# Side-chain replacements in a minibinder against archaeal IF-2 subunit alpha

A tryptophan, set among arginines, a lysine and a leucine on a helical surface, marked the binding site on translation initiation factor IF-2 subunit alpha from a Candidatus Poseidoniales archaeon. The binder was an 80-residue helical miniprotein. All structures and outcomes reported here were predicted by computation, and none was measured.

Target sequence: MELQKDGSSLELSLKAVSEERRRETLQAWKNEGRAAQLLRVLGEKIGWDEAEIKHTQEEMIDAFGNLYGAFEDAALNEKALEEAGFEGDWIAKFNEIAVENIIPPFVEIRARFEISVIVEQGIEVIRKALSSAEELTDEEADVKVECFYDGAPFYRIEIRAPDYQVGEATWDEVNNRVIGAVEDSGGSASSERF

Starting binder: SLESEAEAQELLELFKQAIEDGDDEAMDDVFIDMFDFAVENSFEVIEEARDILLEAMENGNDSEEVQGLYFAAEPILANQ

In silico complex, binder last:
């Protein structure tokens, strides 16, 4: 979580972030090109001419920010296009293509815990509780659990998961571990997702 | 300019080598350099890069990275 603040450590961090942004930009271009190809294939299948395909692409970019974003939203919410004002029988096929061809985005769950431990060494109790939640991180399953200090008595937990089912299951276990560990030590904890 | 055309050719040779080596990181780095060059000069270098990627795929290269860069090149060229 915390980075050491000396000149060389900070310089390496900025360089790493800059290189990550370069790769993220290129990945965004790759994704957008893939999305354009998928829309072109769909449009040809349903009989759109080039002008109709281009117009629809421009409308989706306007509504969702980029074309890949339209496919991502449709993969997560079958009503995404209709809610954005699109109509037509082709939407069902668009949604099907989105589910089949778009790598699902990570879902994020964020929660704030209010934790109070009235014993000497209460910070250690809190640290162990939050550490036990972070142990749920599983790189092979694409699950990451991170804990952050927002200022006593508030602590933030962020979960990234490959889909909502895994995310909700991870959240249930995080919540149970943190509240259980704190209450077993005589403290109190509550959580709120935001 | 003869100097900028020489630079474009050097970038394209580096790109071909990265593809031959299967070096995904080098492919990305050279592609970004070609894009930076194209912004200052001409997008013909990106057109040639796309042709190189397509040829590689047609010759049986099924690298996920090669396909991804091909898809990146097409919207770049369409929007210039």
């Amino acid at each position: 979580m915390e980075l050491q603040k000396d000149g060389s450590s900070l310089e390496l961090s900025l360089k790493a972030v800059s290189e990550e942004r370069r790769r993220e930009t290129l990945q965004a271009w790759k994704n957008e090109g893939r999305a354009a190809q998928l829309l072109r294939v769909l449009g040809e299948k349903i009989g759109w001419d080039e002008a109709e395909i281009k117009h629809t692409q421009e409308e989706m970019i306007d509504a969702f920010g980029n074309l890949y974003g339209a496919f991502e939203d449709a993969a997560l919410n079958e009503k995404a296009l209709e809610e954005a004002g699109f109509e037509g029988d082709w939407i069902a096929k668009f949604n099907e293509i989105a589910v089949e061809n778009i790598i699902p985005p990570f879902v994020e769950i964020r929660a704030r815990f209010e934790i109070s431990v009235i014993v000497e060494q209460g910070i250690e109790v809190i640290r162990k509780a939050l550490s036990s939640a972070e142990e749920l991180t599983d790189e092979e399953a694409d699950v990451k659990v991170e804990c952050f200090y927002d200022g006593a008595p508030f602590y933030r937990i962020e979960i990234r998961a490959p889909d909502y089912q895994v995310g909700e299951a991870t959240w249930d276990e995080v919540n149970n571990r943190v509240i259980g560990a704190v209450e077993d030590s005589g403290g109190s904890a509550s959580s709120e997702r935001f | 300019s003869l100097e900028s055309e020489a630079e474009a050719q050097e970038l394209l040779e580096l790109f071909k080598q990265a593809i031959e080596d299967g070096d995904d990181e080098a492919m990305d780095d050279v592609f970004i350099d070609m894009f930076d060059f194209a912004v200052e000069n001409s997008f013909e270098v990106i057109e040639e890069a796309r042709d190189i990627l397509l040829e590689a795929m047609e010759n049986g290269n099924d690298s996920e990275e090669v396909q991804g860069l091909y898809f990146a090149a097409e919207p770049i060229l369409a929007n210039q």

In the starting model, binder helices 2 and 4 lay against the target. Binder Phe31, Phe35, Ala72 and Ile76 surrounded target Trp29, while binder Glu25, Asp28 and Glu65 formed salt bridges to target Arg23 or Lys30. Each variant was made from, and compared with, the parent sequence, meaning the best design up to that point. All replacements were in the binder.

1. Replacing Leu69 and Phe71 with Ile, both in helix 4, gave a predicted loss. Leu69 had rested against target Leu26 and Lys30, whereas Ile69 only grazed Lys30. Ile71 kept the phenylalanine's contacts with target Gly33, Arg34 and Gln37. The weakened packing at 69 was a plausible cause, although the replacements were not separated.

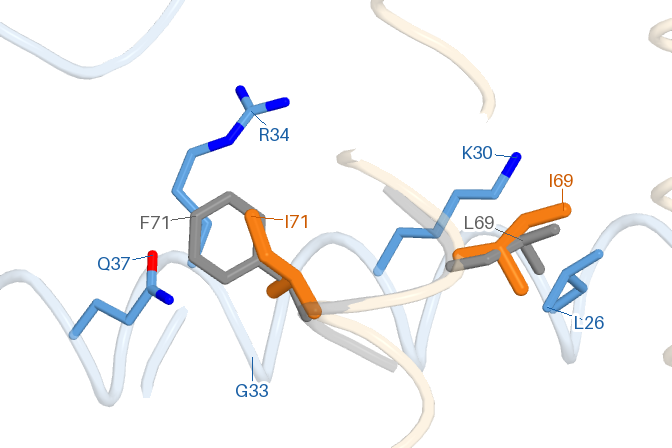
Leu69 to Ile and Phe71 to Ile beside target Leu26, Lys30, Gly33, Arg34 and Gln37, with old side chains gray, new ones orange and target residues blue. In every panel, a dashed line is a polar contact in that particular model; the text goes by what most predictions agree on, which may be fewer bonds.

2. Phe35 to Trp, combined with Phe71 to Gly, left the prediction about level. In helix 2, the larger ring at 35 kept target Trp29 and also reached Arg22 and Thr25, while Gly71 made no stable contact. The binder shifted, and its Asp28 and Pro75 stopped packing against target Leu26 and Gly33, respectively. Added and lost contacts may have offset each other. The parent was kept.

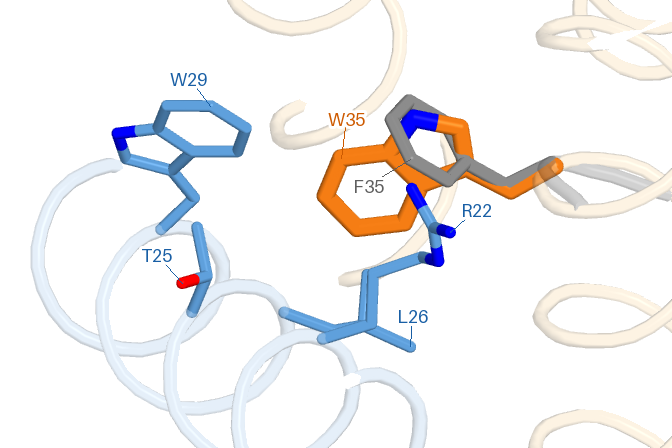
Phe35 to Trp near target Arg22, Thr25, Leu26 and Trp29, with the old binder superposed on the new pose.

3. Leu69 to Phe produced a predicted loss. The ring touched target Leu26 and Lys30, as leucine had, but binder Pro75 came away from target Gly33. The bulkier residue may have disturbed the seating of helix 4.

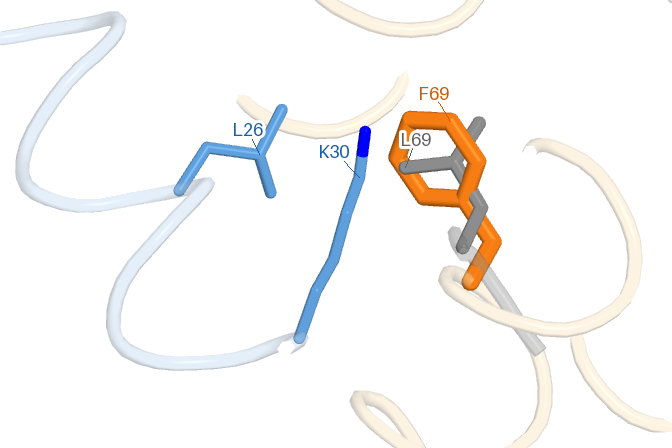
Leu69 to Phe beside target Leu26 and Lys30.

4. Glu25 to Asp and Glu65 to Asp together made no appreciable difference, and neither was adopted. The shorter acids kept their respective salt bridges to target Arg23 and Lys30, probably because those long, flexible partners could adjust.

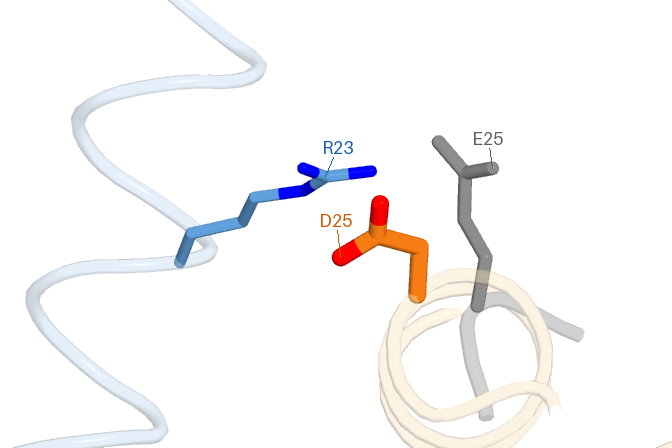
Glu25 to Asp beside target Arg23.

5. Ile32 to Leu brought a predicted gain and entered the parent sequence. Both isomers packed from helix 2 against target Arg22 and Leu26, so the contacts alone did not explain the result. Leucine branches farther from the backbone and favors helices more, either of which may have helped.

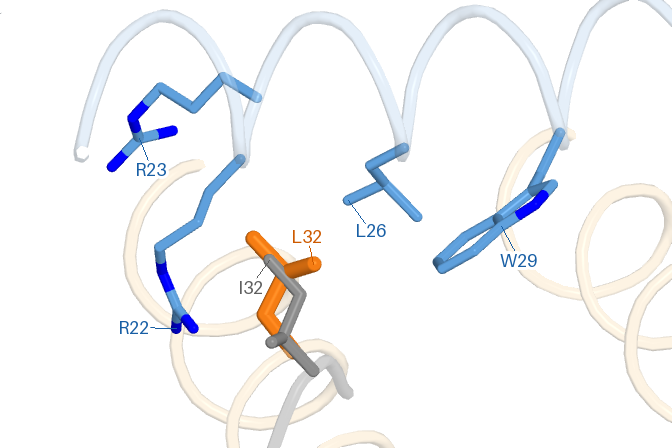
Ile32 to Leu among target Arg22, Arg23, Leu26 and Trp29.

6. With Ala72 to Gly, the prediction was essentially unchanged and the parent stood. The alanine methyl in helix 4 had sat against target Trp29 and Lys30, while glycine only brushed these and Gly33. Binder Phe71 also lost target Arg34, and binder Pro75 lost Gly33. The thinner packing carried no evident cost.

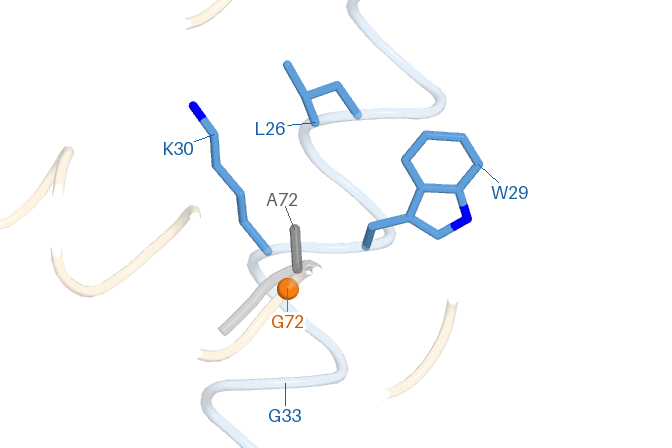
Ala72 to Gly near target Leu26, Trp29, Lys30 and Gly33.

7. Leu32 to Val resulted in a predicted loss. Valine still met target Arg22 and Leu26, but it is smaller and, like isoleucine, branched at the beta carbon. That both fared worse than leucine suggested a preference of shape or helix propensity.

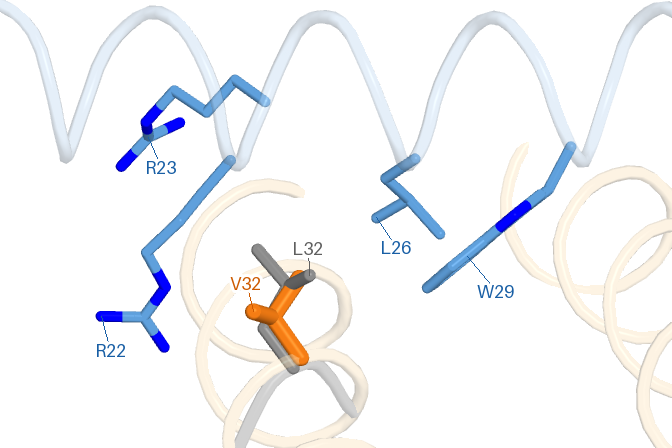
Leu32 to Val among target Arg22, Arg23, Leu26 and Trp29.

8. Asp28 to Phe caused a large predicted loss. In the parent, this helix 2 aspartate bridged target Arg23 and Lys30 and lay against Leu26. The variant could not be placed reliably on the target, so its contacts were unknown. A bulky, uncharged ring presumably suited the space between these positive charges poorly.

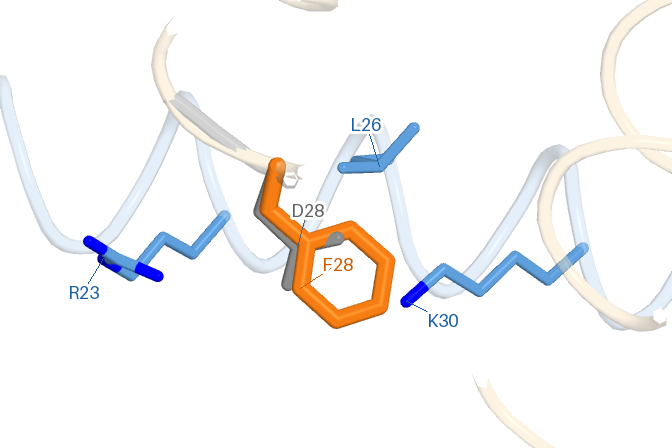
Asp28 to Phe near target Arg23, Leu26 and Lys30, with the variant superposed on the earlier pose.

9. Phe71 to Tyr was neutral in the prediction and was not retained. Either ring lay across target Gly33, Arg34 and Gln37, and the added hydroxyl brought no new partner.

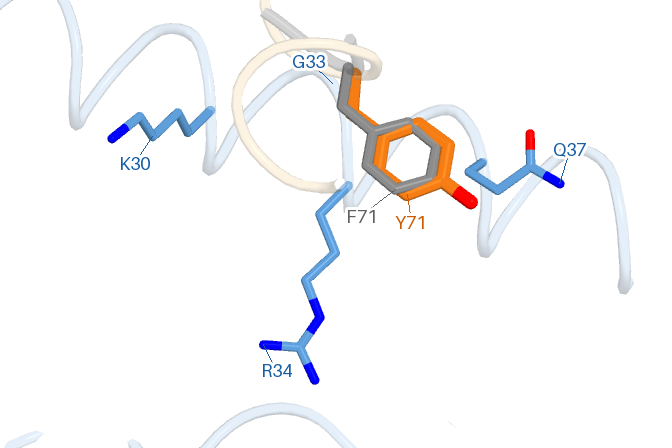
Phe71 to Tyr near target Lys30, Gly33, Arg34 and Gln37.

10. Phe31 to Leu, paired with Leu32 to Val, led to a large predicted loss. In the parent, both helix 2 residues covered target Leu26, and Leu32 also touched Arg22. The variant had no dependable binding pose. Val32 alone had cost less, which suggested that losing the ring at 31 added to the damage, at least alongside valine.

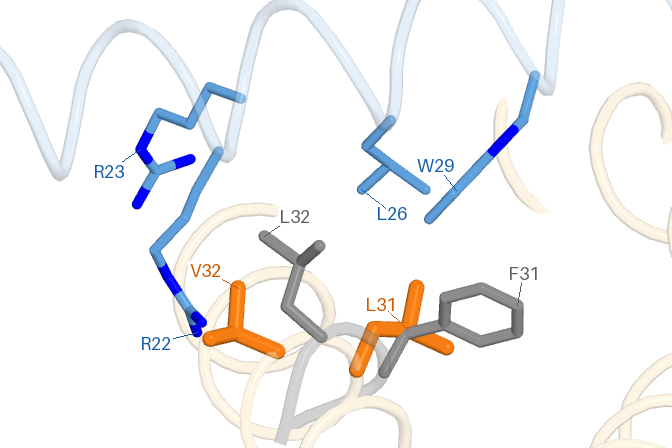
Phe31 to Leu and Leu32 to Val near target Arg22, Arg23, Leu26 and Trp29, with the variant superposed on the earlier pose.

11. For Ala72 to Lys, the predicted loss was large. Alanine had fitted against target Trp29 and Lys30, but with lysine the binder's position became uncertain. The long side chain probably lacked room, and it would also have brought a positive charge close to target Lys30.

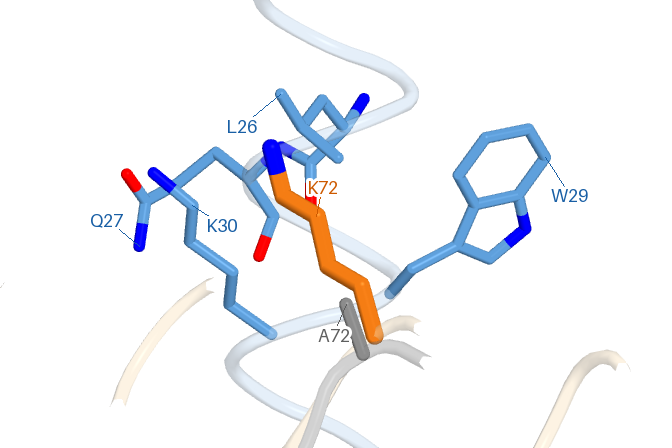
Ala72 to Lys near target Leu26, Gln27, Trp29 and Lys30, with the variant superposed on the earlier pose.

12. Glu65 to Asp, now alone, scarcely moved the prediction. Either acid formed the salt bridge from helix 4 to target Lys30, so length appeared unimportant here. Glutamate stayed in the parent.

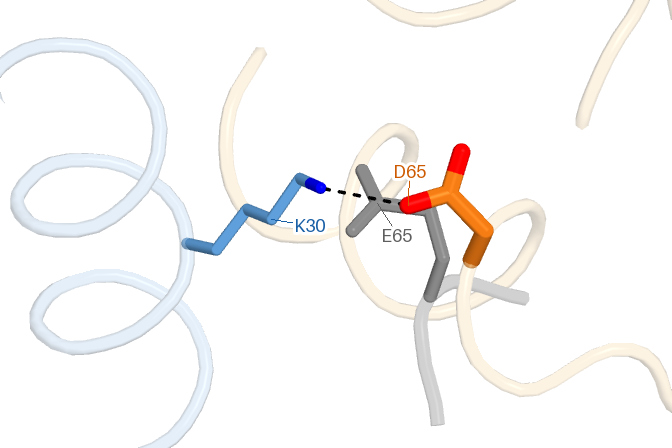
Glu65 to Asp beside target Lys30.

13. Pro75 to Ser yielded a predicted gain and was carried forward. Proline had packed against target Gly33, whereas serine only skimmed Trp29, Glu32 and Gly33, so the contacts offered no clear explanation. Proline lacks the amide hydrogen used in helical hydrogen bonding, and removing it may have relaxed helix 4.

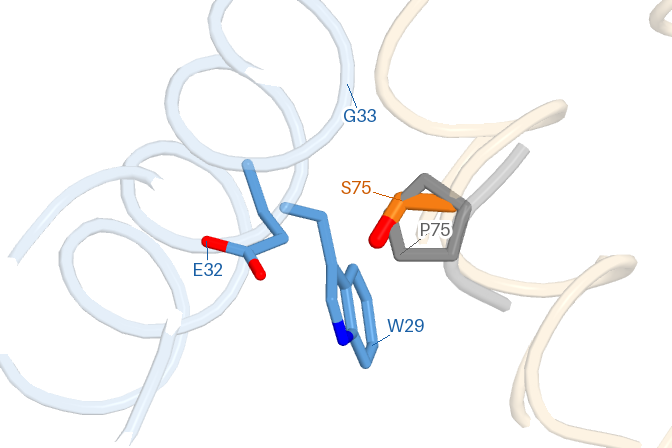
Pro75 to Ser near target Trp29, Glu32 and Gly33, with the old binder superposed on the new pose.

14. Glu25 to Asp, on its own, had no clear predicted effect. In this parent, Glu25 of helix 2 lacked a lasting target contact. Aspartate restored the salt bridge to target Arg23, and binder Ser75 settled against target Trp29. These additions did not translate into an advantage, and the parent was kept.

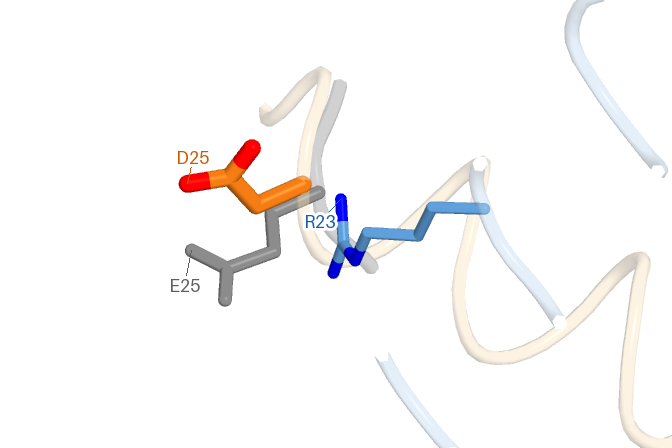
Glu25 to Asp beside target Arg23.

15. Asp28 to His with Glu40 to Lys, both in helix 2, gave a large predicted loss. Asp28 had paired with target Lys30 and touched Leu26, while Glu40 had no regular partner. No reliable complex emerged. Loss of the acid at 28 was the likelier cause, given variant 8, but Lys40 also made the binder less negative toward a positively charged site.

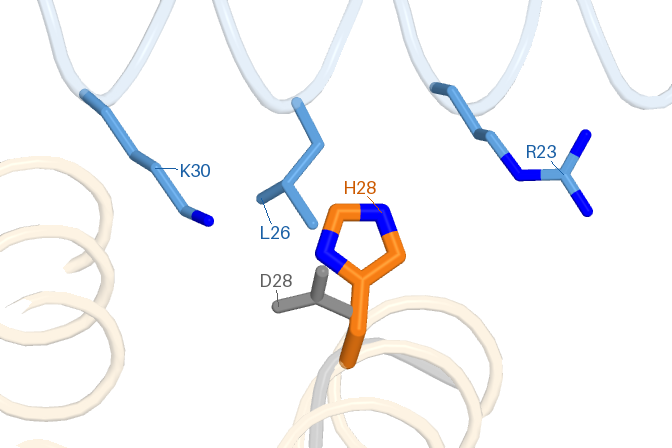
Asp28 to His near target Arg23, Leu26 and Lys30, with the variant superposed on the earlier pose.

16. Ala6 to Arg together with Ser75 to Tyr produced a predicted gain, and both joined the parent sequence. Position 6, in helix 1, had no consistent target contact before or after. Tyr75 packed against target Trp29 and Glu32, which serine had hardly reached. This added ring contact was the more likely source of the gain, though it was not tested alone.

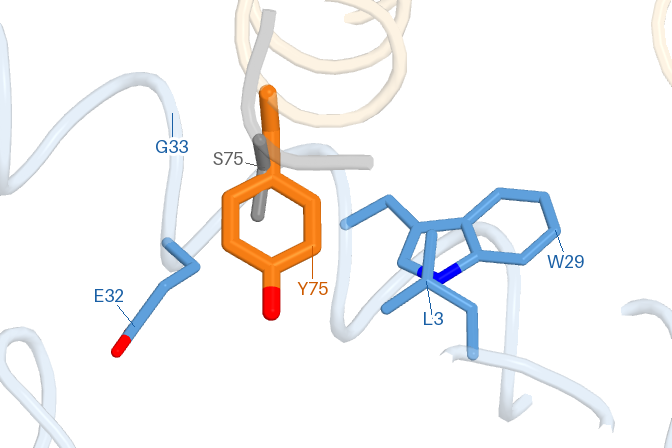
Ser75 to Tyr near target Leu3, Trp29, Glu32 and Gly33.

17. A predicted loss followed Ala72 to Ser. Serine kept the contacts with target Trp29 and Lys30. Since glycine had been tolerated, the hydroxyl may have been too bulky or too polar for this close approach.

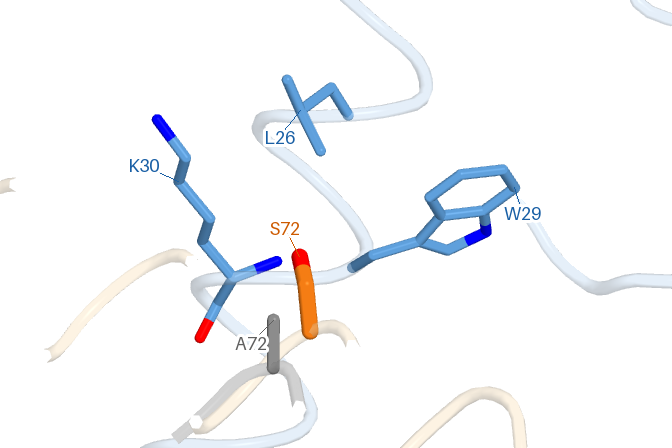
Ala72 to Ser near target Leu26, Trp29 and Lys30.

18. Phe43 to Met with Ala72 to Val ended in a large predicted loss. Neither residue at 43, in helix 3, held a contact with the target, and Val72 still touched target Trp29 and Lys30. Crowding at 72 would fit the serine and lysine results, but an effect of Met43 on the binder's own fold could not be excluded.

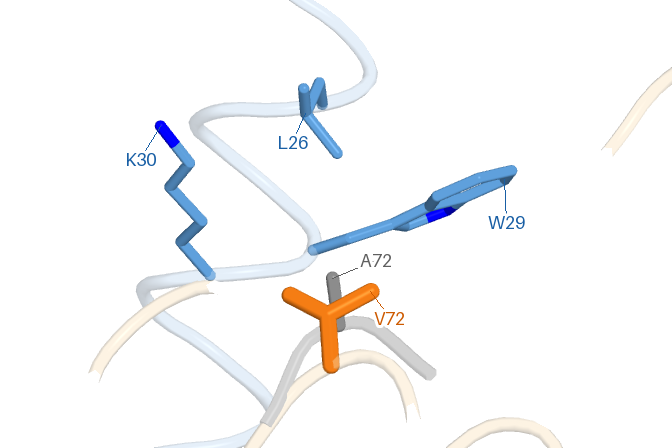
Ala72 to Val near target Leu26, Trp29 and Lys30.

Variant 16 was the best design overall. It differed from the start by Ala6 to Arg, Ile32 to Leu and Pro75 to Tyr, and it showed a large predicted gain over that sequence, with a confidently modelled interface.

Final binder: SLESEREAQELLELFKQAIEDGDDEAMDDVFLDMFDFAVENSFEVIEEARDILLEAMENGNDSEEVQGLYFAAEYILANQ

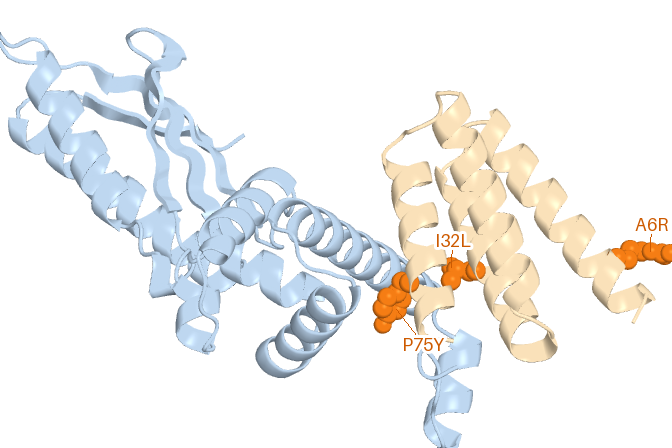
The whole final complex, with the target pale blue, the binder pale orange and side chains that differ from the start as orange spheres.

The predictions favored a nonpolar center over target Leu26 and Trp29. Binder Phe31, Leu32 and Leu69 covered Leu26, with leucine preferred to Ile or Val at 32 and to Phe at 69. Binder Phe35, Ala72, Tyr75 and Ile76 enclosed Trp29. Position 72 called for a very small residue, Ala or Gly. At 75, Ser was favored over Pro, and the best design carried Tyr. Position 71, over target Gly33, Arg34 and Gln37, accepted Phe or Tyr.

Around this center, the predictions favored acids facing the target's positive charges. Binder Asp28, bridging target Arg23 and Lys30, appeared the most important of those varied, while Glu and Asp were interchangeable at 25 and 65. In the final model, binder Asp33 and Asp36 also paired with target Arg22, binder Glu64 with Arg34, and binder Asp29 with Arg23, despite lying near the like-charged target Glu19. None of these was varied. The predictions argued against removing the acid at 28, shrinking 31 and 32 together, keeping proline at 75, or placing anything larger than alanine at 72.